# Tuning a nanobody against an EthD domain-containing protein

The target is an EthD domain-containing protein from Pseudomonadota.

Target sequence: MIKISVMYPVGRDVHFNHRYYCDVHMPLVKRRLENCLLSYSIDKGLSGFEPDSSPLYVCIGHLYCESIETFRSGIALHGEELTNDIANFTNAAPVYQISDVIELG

Starting nanobody, numbered sequentially rather than by an antibody scheme: EVQLVESGGGLVQAGGSLRLSCAASGFQVSDFATGWYRQAPGKQRVVVASISMKGYEFFANSVKGRFTISRDNAKNTVYLQMNSLKPEDTAVYYCARFDFSDDDDYASWGQGTQVTVSS

Folding the sequences together gives this model.
Amino acid sequence: MIKISVMYPVGRDVHFNHRYYCDVHMPLVKRRLENCLLSYSIDKGLSGFEPDSSPLYVCIGHLYCESIETFRSGIALHGEELTNDIANFTNAAPVYQISDVIELG
Amino acid sequence: EVQLVESGGGLVQAGGSLRLSCAASGFQVSDFATGWYRQAPGKQRVVVASISMKGYEFFANSVKGRFTISRDNAKNTVYLQMNSLKPEDTAVYYCARFDFSDDDDYASWGQGTQVTVSS
């Protein structure tokens, strides 16, 4: 199982619409990727690690997929639509990481 | 001033159709993602459909295949065509303009229009 983390950095002029992301964008991602996407989670930025610090990311979306091959196939078909939808909820440029989920504690 | 005015609601029998309109002023409907939400009595307001700035459409699973969304830029109006209506579609329907808020609220809502589907 792999995880794709889509991280939207905080910034001085960054805006993010969490309602659209939760109600429209992520359900759209799930529908387009269908069985390739096992589940997803959405994290609203709370703080950094230090007390009273700002979060590094205004929002993080996590996509859980069976394999990188199934994910890349889904993105090859639907990536343009999903990427174009970003402008509807944020002006932030996302940062991506693909990880192997080696253990669930 | 940004305003959204819904119309076209009413009473309809199950299996019937209605077309909702959302007349916008104070902004161009082509410059923002817009959408329709509904709220049944005692329930939370939930998304029904949306149309992005570039015209990409999204539908909640409960209405996919029965509802369509469109916009007329010349009339500055967004439409929700509702076909094959079910009693479960009974709700107040709200038009919304999405913006870059960092909370769960939209910047602008209409007043809502009642849709009642009788069995």

All structures and binding effects here are computed predictions, untested by experiment.

## The CDR2 surface

Does Phe58Asp make the nanobody bind the target better?

Result: No, it is predicted to bind far worse. In the starting design, binder Phe58 rests against Val24, Pro27, Leu28 and Arg31 of the target. With aspartate, no reliable bound structure emerges. In this setting, the ring probably supplies needed cover for a largely nonpolar patch.

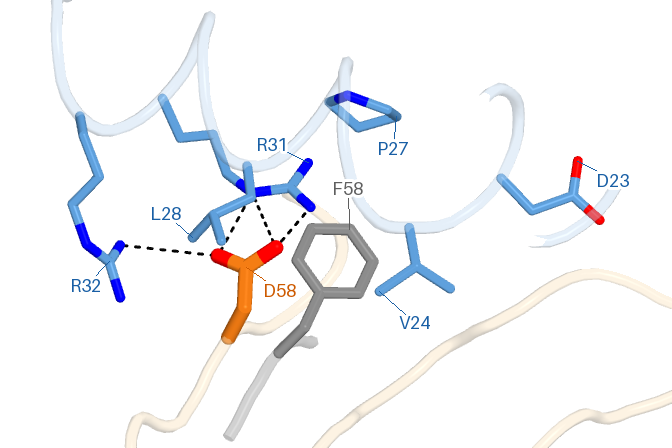
Phe58Asp, with the old side chain in gray, the new one in orange and target residues, including Val24, Leu28 and Arg31, in blue. Here and below, any dashes link polar atoms that lie close in one sampled model; the description keeps to bonds found in a majority of the models.

Is Ser52His an upgrade?

Result: No, a large predicted downgrade. Binder Ser52 only grazes target Tyr20, Asp85 and Asn88, and the histidine variant cannot be placed with confidence. The space may be too tight for a ring.

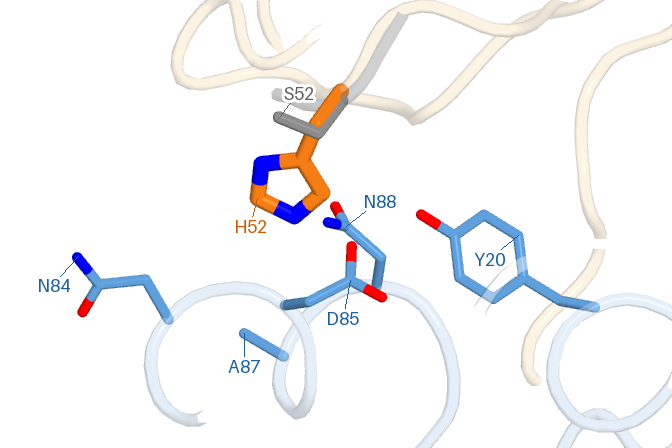
Ser52His, laid onto the earlier design's pose, near target Tyr20, Asp85 and Asn88.

Weaker or stronger: the binder with Phe58Asn?

Result: Much weaker, by prediction. The binding arrangement again becomes uncertain without the ring that covers target Val24, Pro27 and Leu28. Asparagine is uncharged, which suggests that lost packing, more than added charge, also explains the aspartate result.

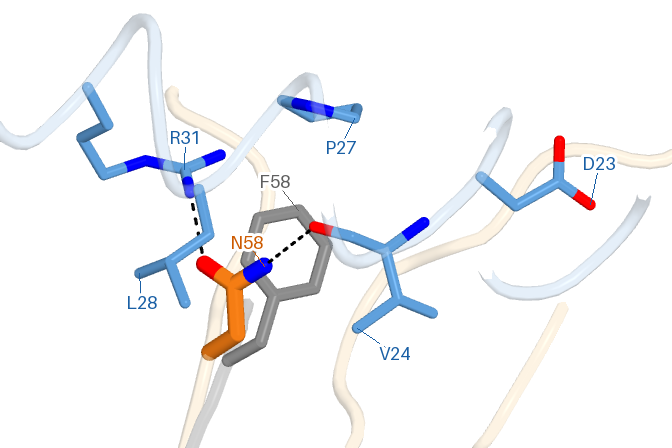
Phe58Asn beside target Val24, Pro27, Leu28 and Arg31.

## Position 100 in CDR3

What is Phe100Gly likely to do to binding?

Result: It is expected to diminish it greatly. Binder Phe100 lies against target His15, Phe89 and Thr90, while the glycine variant has no dependable fit. Glycine removes the side chain and frees the backbone, and either could unsettle the loop.

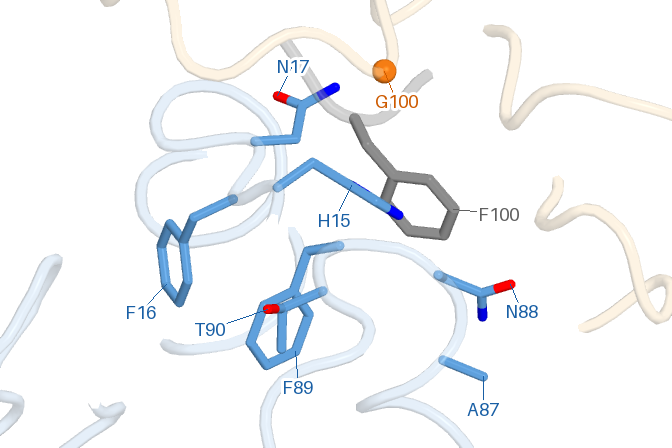
Phe100Gly near target His15, Phe89 and Thr90.

## CDR2 at positions 57 and 58

Should we worry about what Glu57Trp does to binding?

Result: Yes, binding is predicted to worsen sharply, so the starting design remains the running best. Binder Glu57 merely brushes target Arg32, yet tryptophan leaves the whole complex uncertain. So faint a contact does not explain the loss.

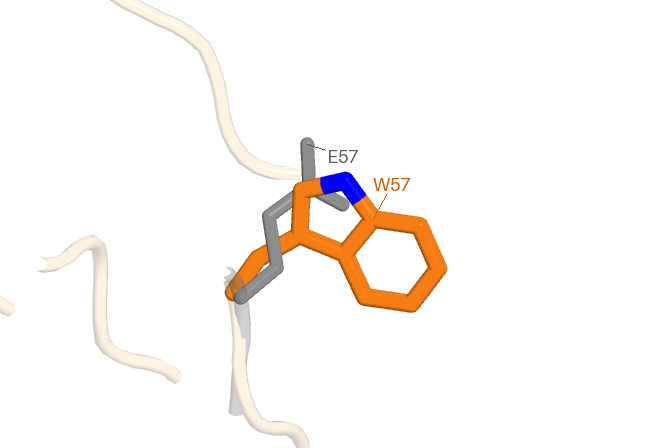
Glu57Trp, with no target residue close enough to be drawn.

Does Glu57Thr make the nanobody bind better?

Result: Yes, predicted binding goes up greatly, and this variant becomes the running best. Where glutamate brushes target Arg32, threonine makes no lasting contact. Elsewhere, binder Phe98 gains packing against target Arg19 and binder Tyr106 gains a hydrogen bond to target Lys44, while binder Tyr56 leaves target Glu81.

The benefit seems indirect. Compact, beta-branched threonine may support the local backbone better than glutamate or tryptophan.

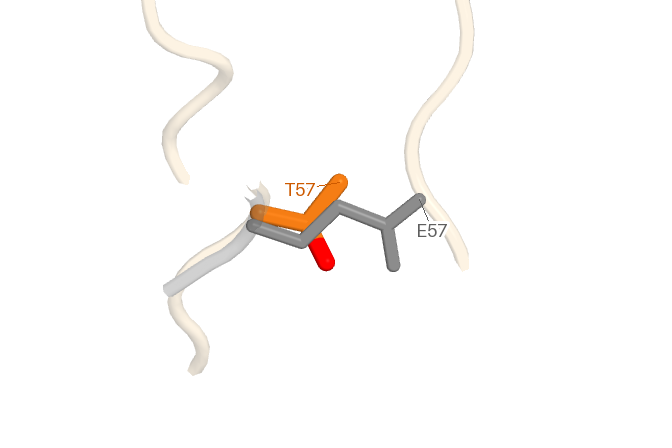
Glu57Thr, with no target residue within drawing range.

With Thr57 in place, is Phe58Asp an upgrade?

Result: No, a predicted downgrade. Aspartate forms salt bridges with target Arg31 and Arg32 and still touches Leu28, but gives up Val24 and Pro27.

Other contacts come and go, and the losses include hydrogen bonds from binder Asn61 to target Arg31 and from the backbone of binder Asp105 to target Arg19. The new charge pairs apparently do not cover the cost.

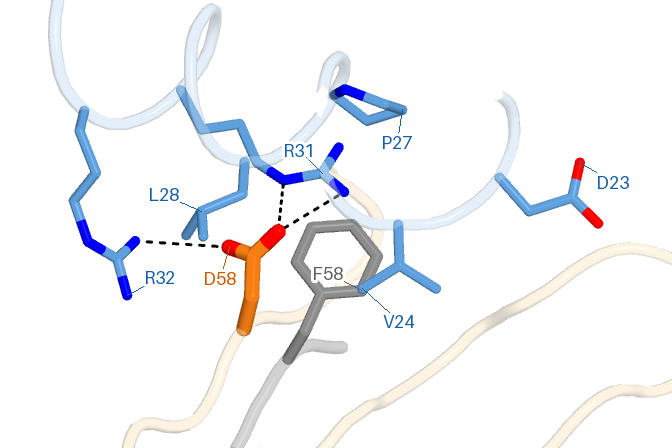
Phe58Asp with target Val24, Pro27, Leu28, Arg31 and Arg32.

## Along the CDR3 loop

Weaker or stronger: the binder with Phe100Pro?

Result: Stronger, by prediction, so Pro100 joins Thr57 in the running best. Before this mutation, binder Phe100 touches target His15, Asn88 and Phe89. Proline keeps the latter two and adds target Thr90, while binder Asp103 and the backbone of Ser101 now hydrogen-bond to target His15.

Binder Phe58 loses contact with target Val24, and binder Tyr106 stops packing against target Asn17 and His18. Unlike glycine, proline offers both a nonpolar surface and a restricted backbone, which may hold the loop in a useful shape.

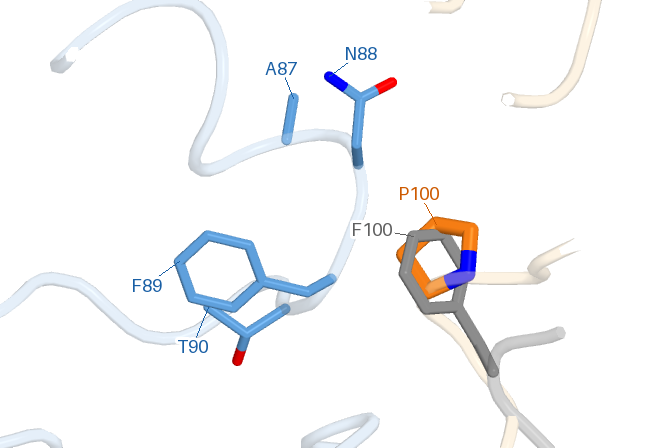
Phe100Pro, with the old binder laid onto the new pose, near target Asn88, Phe89 and Thr90.

What is Asp99Ser likely to do to binding?

Result: It is expected to diminish it sharply. Both residues hydrogen-bond to target Asn17 through the backbone, so the direct contact does not explain the drop. Among nearby shifts, binder Pro100 leaves target Asn88 and takes over from binder Asp104 in bonding to the backbone of target Phe16. Aspartate may therefore help set the loop's shape.

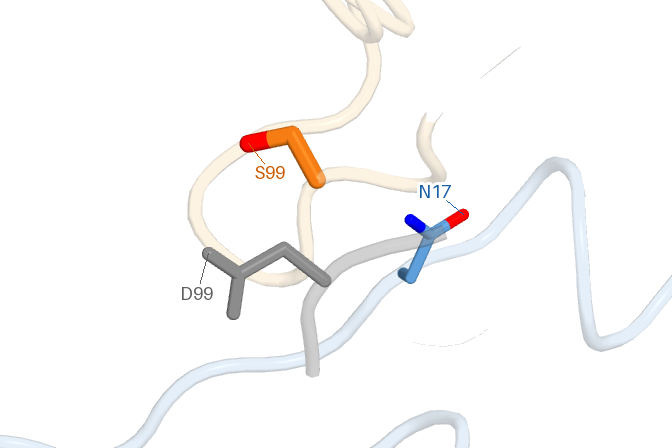
Asp99Ser beside target Asn17.

Is Asp104Arg cause for concern?

Result: Yes, binding is predicted to become far worse. Binder Asp104 makes backbone-to-backbone hydrogen bonds with target Phe16, His18 and Arg19, plus a salt bridge with target Lys44. Arginine keeps none of these, and binder Asp103 also lets go of target His15. A positive charge facing the lysine plausibly pushes this stretch away.

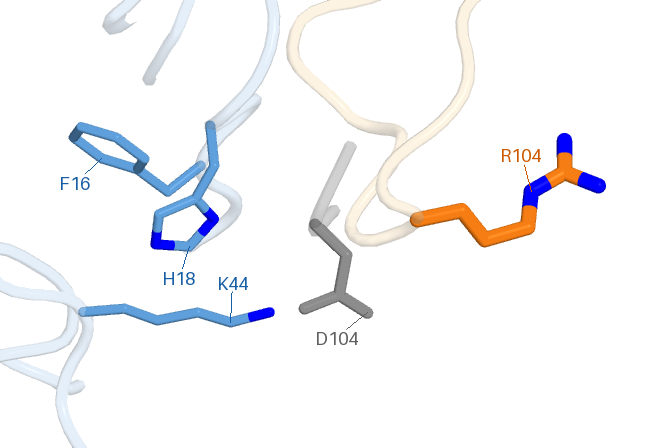
Asp104Arg near target Phe16, His18 and Lys44.

Does Asp104Ser make the nanobody bind better?

Result: No, it is predicted to bind worse, though the drop is smaller than with arginine. Serine also loses the backbone bonds and the salt bridge to target Lys44. Since even a small neutral residue does this, the charge pair probably holds the backbone where it can bond.

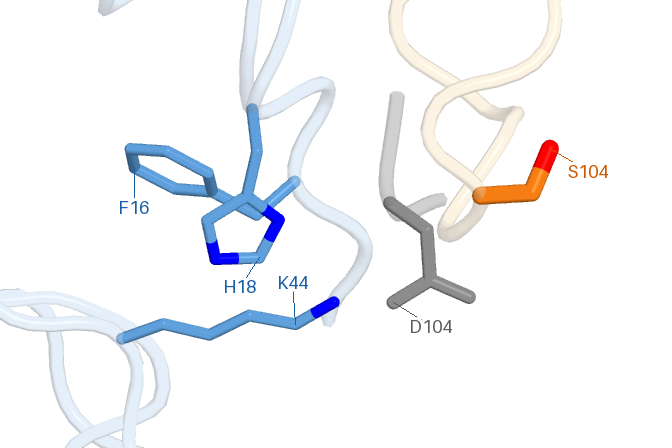
Asp104Ser with target Phe16, His18 and Lys44.

## CDR2 and the target's arginine pair

With Thr57 and Pro100 in place, is Phe58Asp an upgrade?

Result: Yes, a predicted upgrade, and Asp58 enters the running best. It gives up target Pro27, keeps packing against Leu28 and Arg31, and forms salt bridges with Arg31 and Arg32. Binder Phe98 replaces binder Ser50 against target Val24. Target Arg31 loses its hydrogen bond with binder Asn61, but also the nearby like charge of binder Lys64.

The same salt bridges form without Pro100, so the difference may lie in the cost. Here the ring has no contact with target Val24 to lose, and the bond from binder Asp105 to target Arg19 is not sacrificed. A mutation's value can depend on another loop.

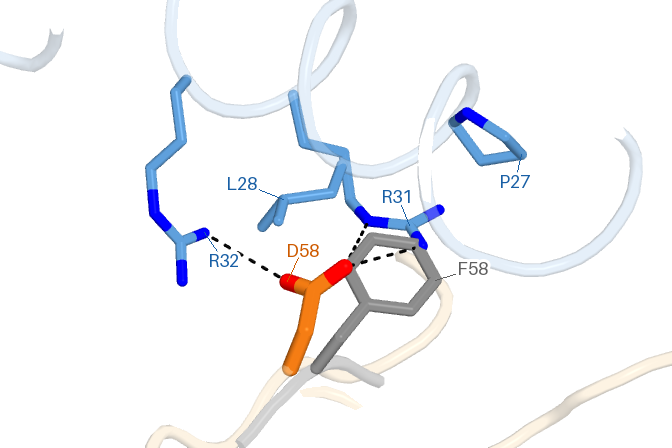
Phe58Asp beside target Pro27, Leu28, Arg31 and Arg32.

Weaker or stronger: the binder with Thr57Trp?

Result: Much weaker in the model. Binder Thr57 now hydrogen-bonds through its backbone to target Arg32, and so does tryptophan. The contacts offer no explanation, although both tryptophan variants fit the idea that this position prefers a compact residue.

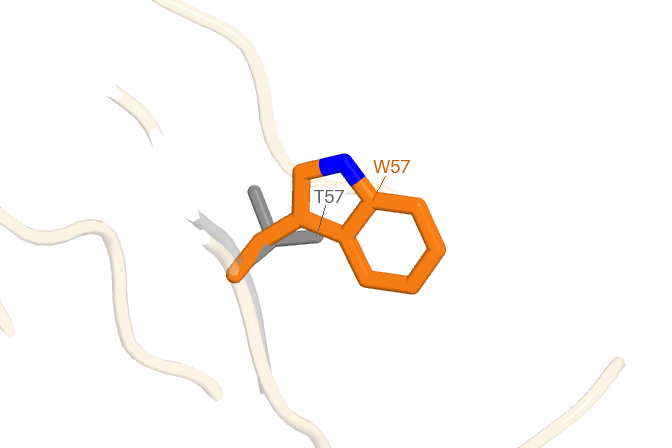
Thr57Trp, with no target residue near enough to show.

## CDR3 side chains

What is Phe98Leu likely to do to binding?

Result: It is predicted to diminish it greatly. Binder Phe98 nestles against target Arg19, Tyr20 and Val24, and the leucine variant finds no convincing placement. Leucine is also hydrophobic, so the ring's reach and flat face seem to matter.

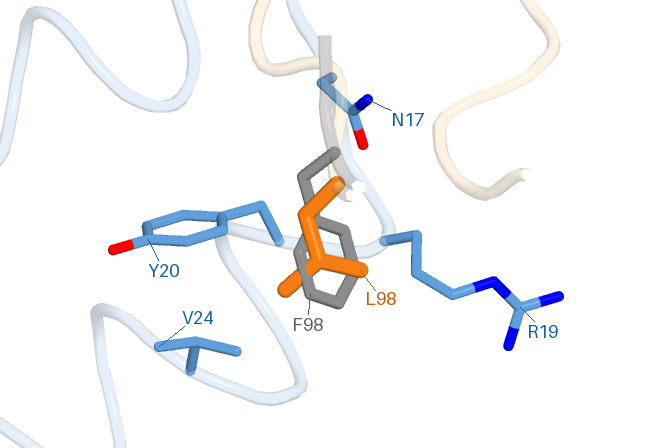
Phe98Leu, laid onto the earlier design's pose, near target Arg19, Tyr20 and Val24.

Should we worry about Tyr106Glu?

Result: No, predicted binding stays about the same, and the running best keeps tyrosine. Either residue hydrogen-bonds to target Asn17 through its backbone, and no other contacts change. This side chain appears to contribute little in the present design.

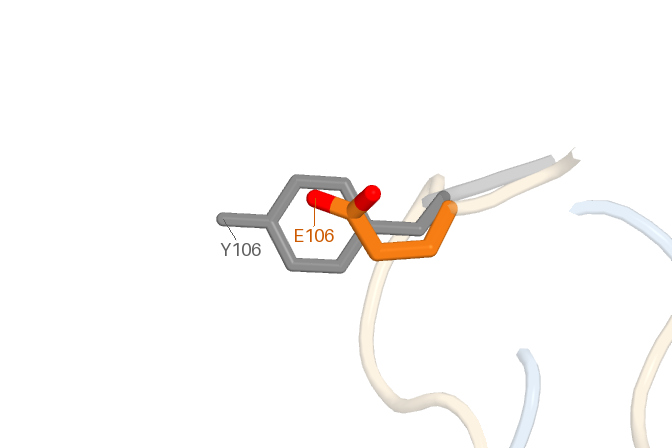
Tyr106Glu, with no target residue close enough to appear.

Does Asp103Leu make the nanobody bind better?

Result: No, it is predicted to bind far worse. Binder Asp103 rests against target His15 and hydrogen-bonds both to it and to the backbone of target Phe16. Leucine, whose side chain cannot hydrogen-bond, only skims the histidine. Binder Asp104 also loses its backbone bonds to the target, suggesting that one aspartate helps position the next.

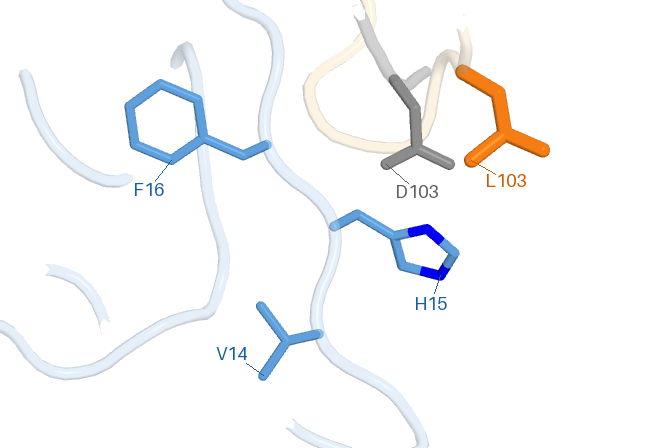
Asp103Leu near target Val14, His15 and Phe16.

## The whole interface

The best design carries Glu57Thr + Phe58Asp + Phe100Pro. It is predicted to bind far better than the start, with a confidently modelled interface.

Final sequence: EVQLVESGGGLVQAGGSLRLSCAASGFQVSDFATGWYRQAPGKQRVVVASISMKGYTDFANSVKGRFTISRDNAKNTVYLQMNSLKPEDTAVYYCARFDPSDDDDYASWGQGTQVTVSS

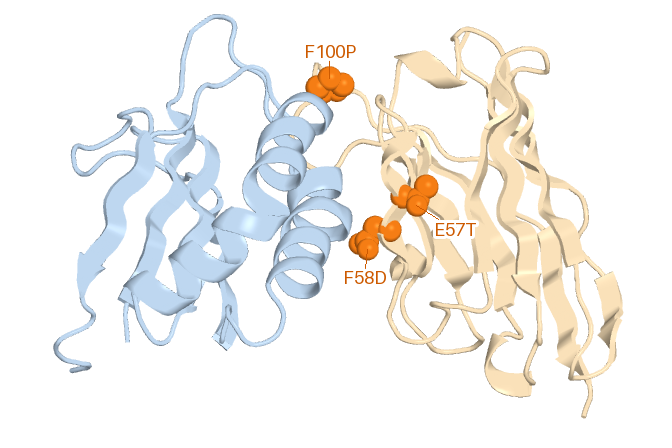
The final complex, with the target in pale blue, the binder in pale orange and the side chains changed by Glu57Thr + Phe58Asp + Phe100Pro as orange spheres.

The predictions favor a CDR3 that lays its backbone along target His15 to Arg19. They prefer an aromatic ring at binder position 98, proline at 100 and aspartates at 99, 103 and 104. Binder Asp103 engages target His15, binder Asp104 pairs with target Lys44, and position 106 accepts tyrosine or glutamate.

In CDR2, they favor small serine at 52 and compact threonine at 57. Aspartate at 58 suits target Arg31 and Arg32 once the binder has both Thr57 and Pro100; in the other settings tried, phenylalanine does better.

On the binder, the predictions argue against bulky rings at 52 or 57, leucine at 98, glycine at 100, and giving up the aspartates at 99, 103 or 104.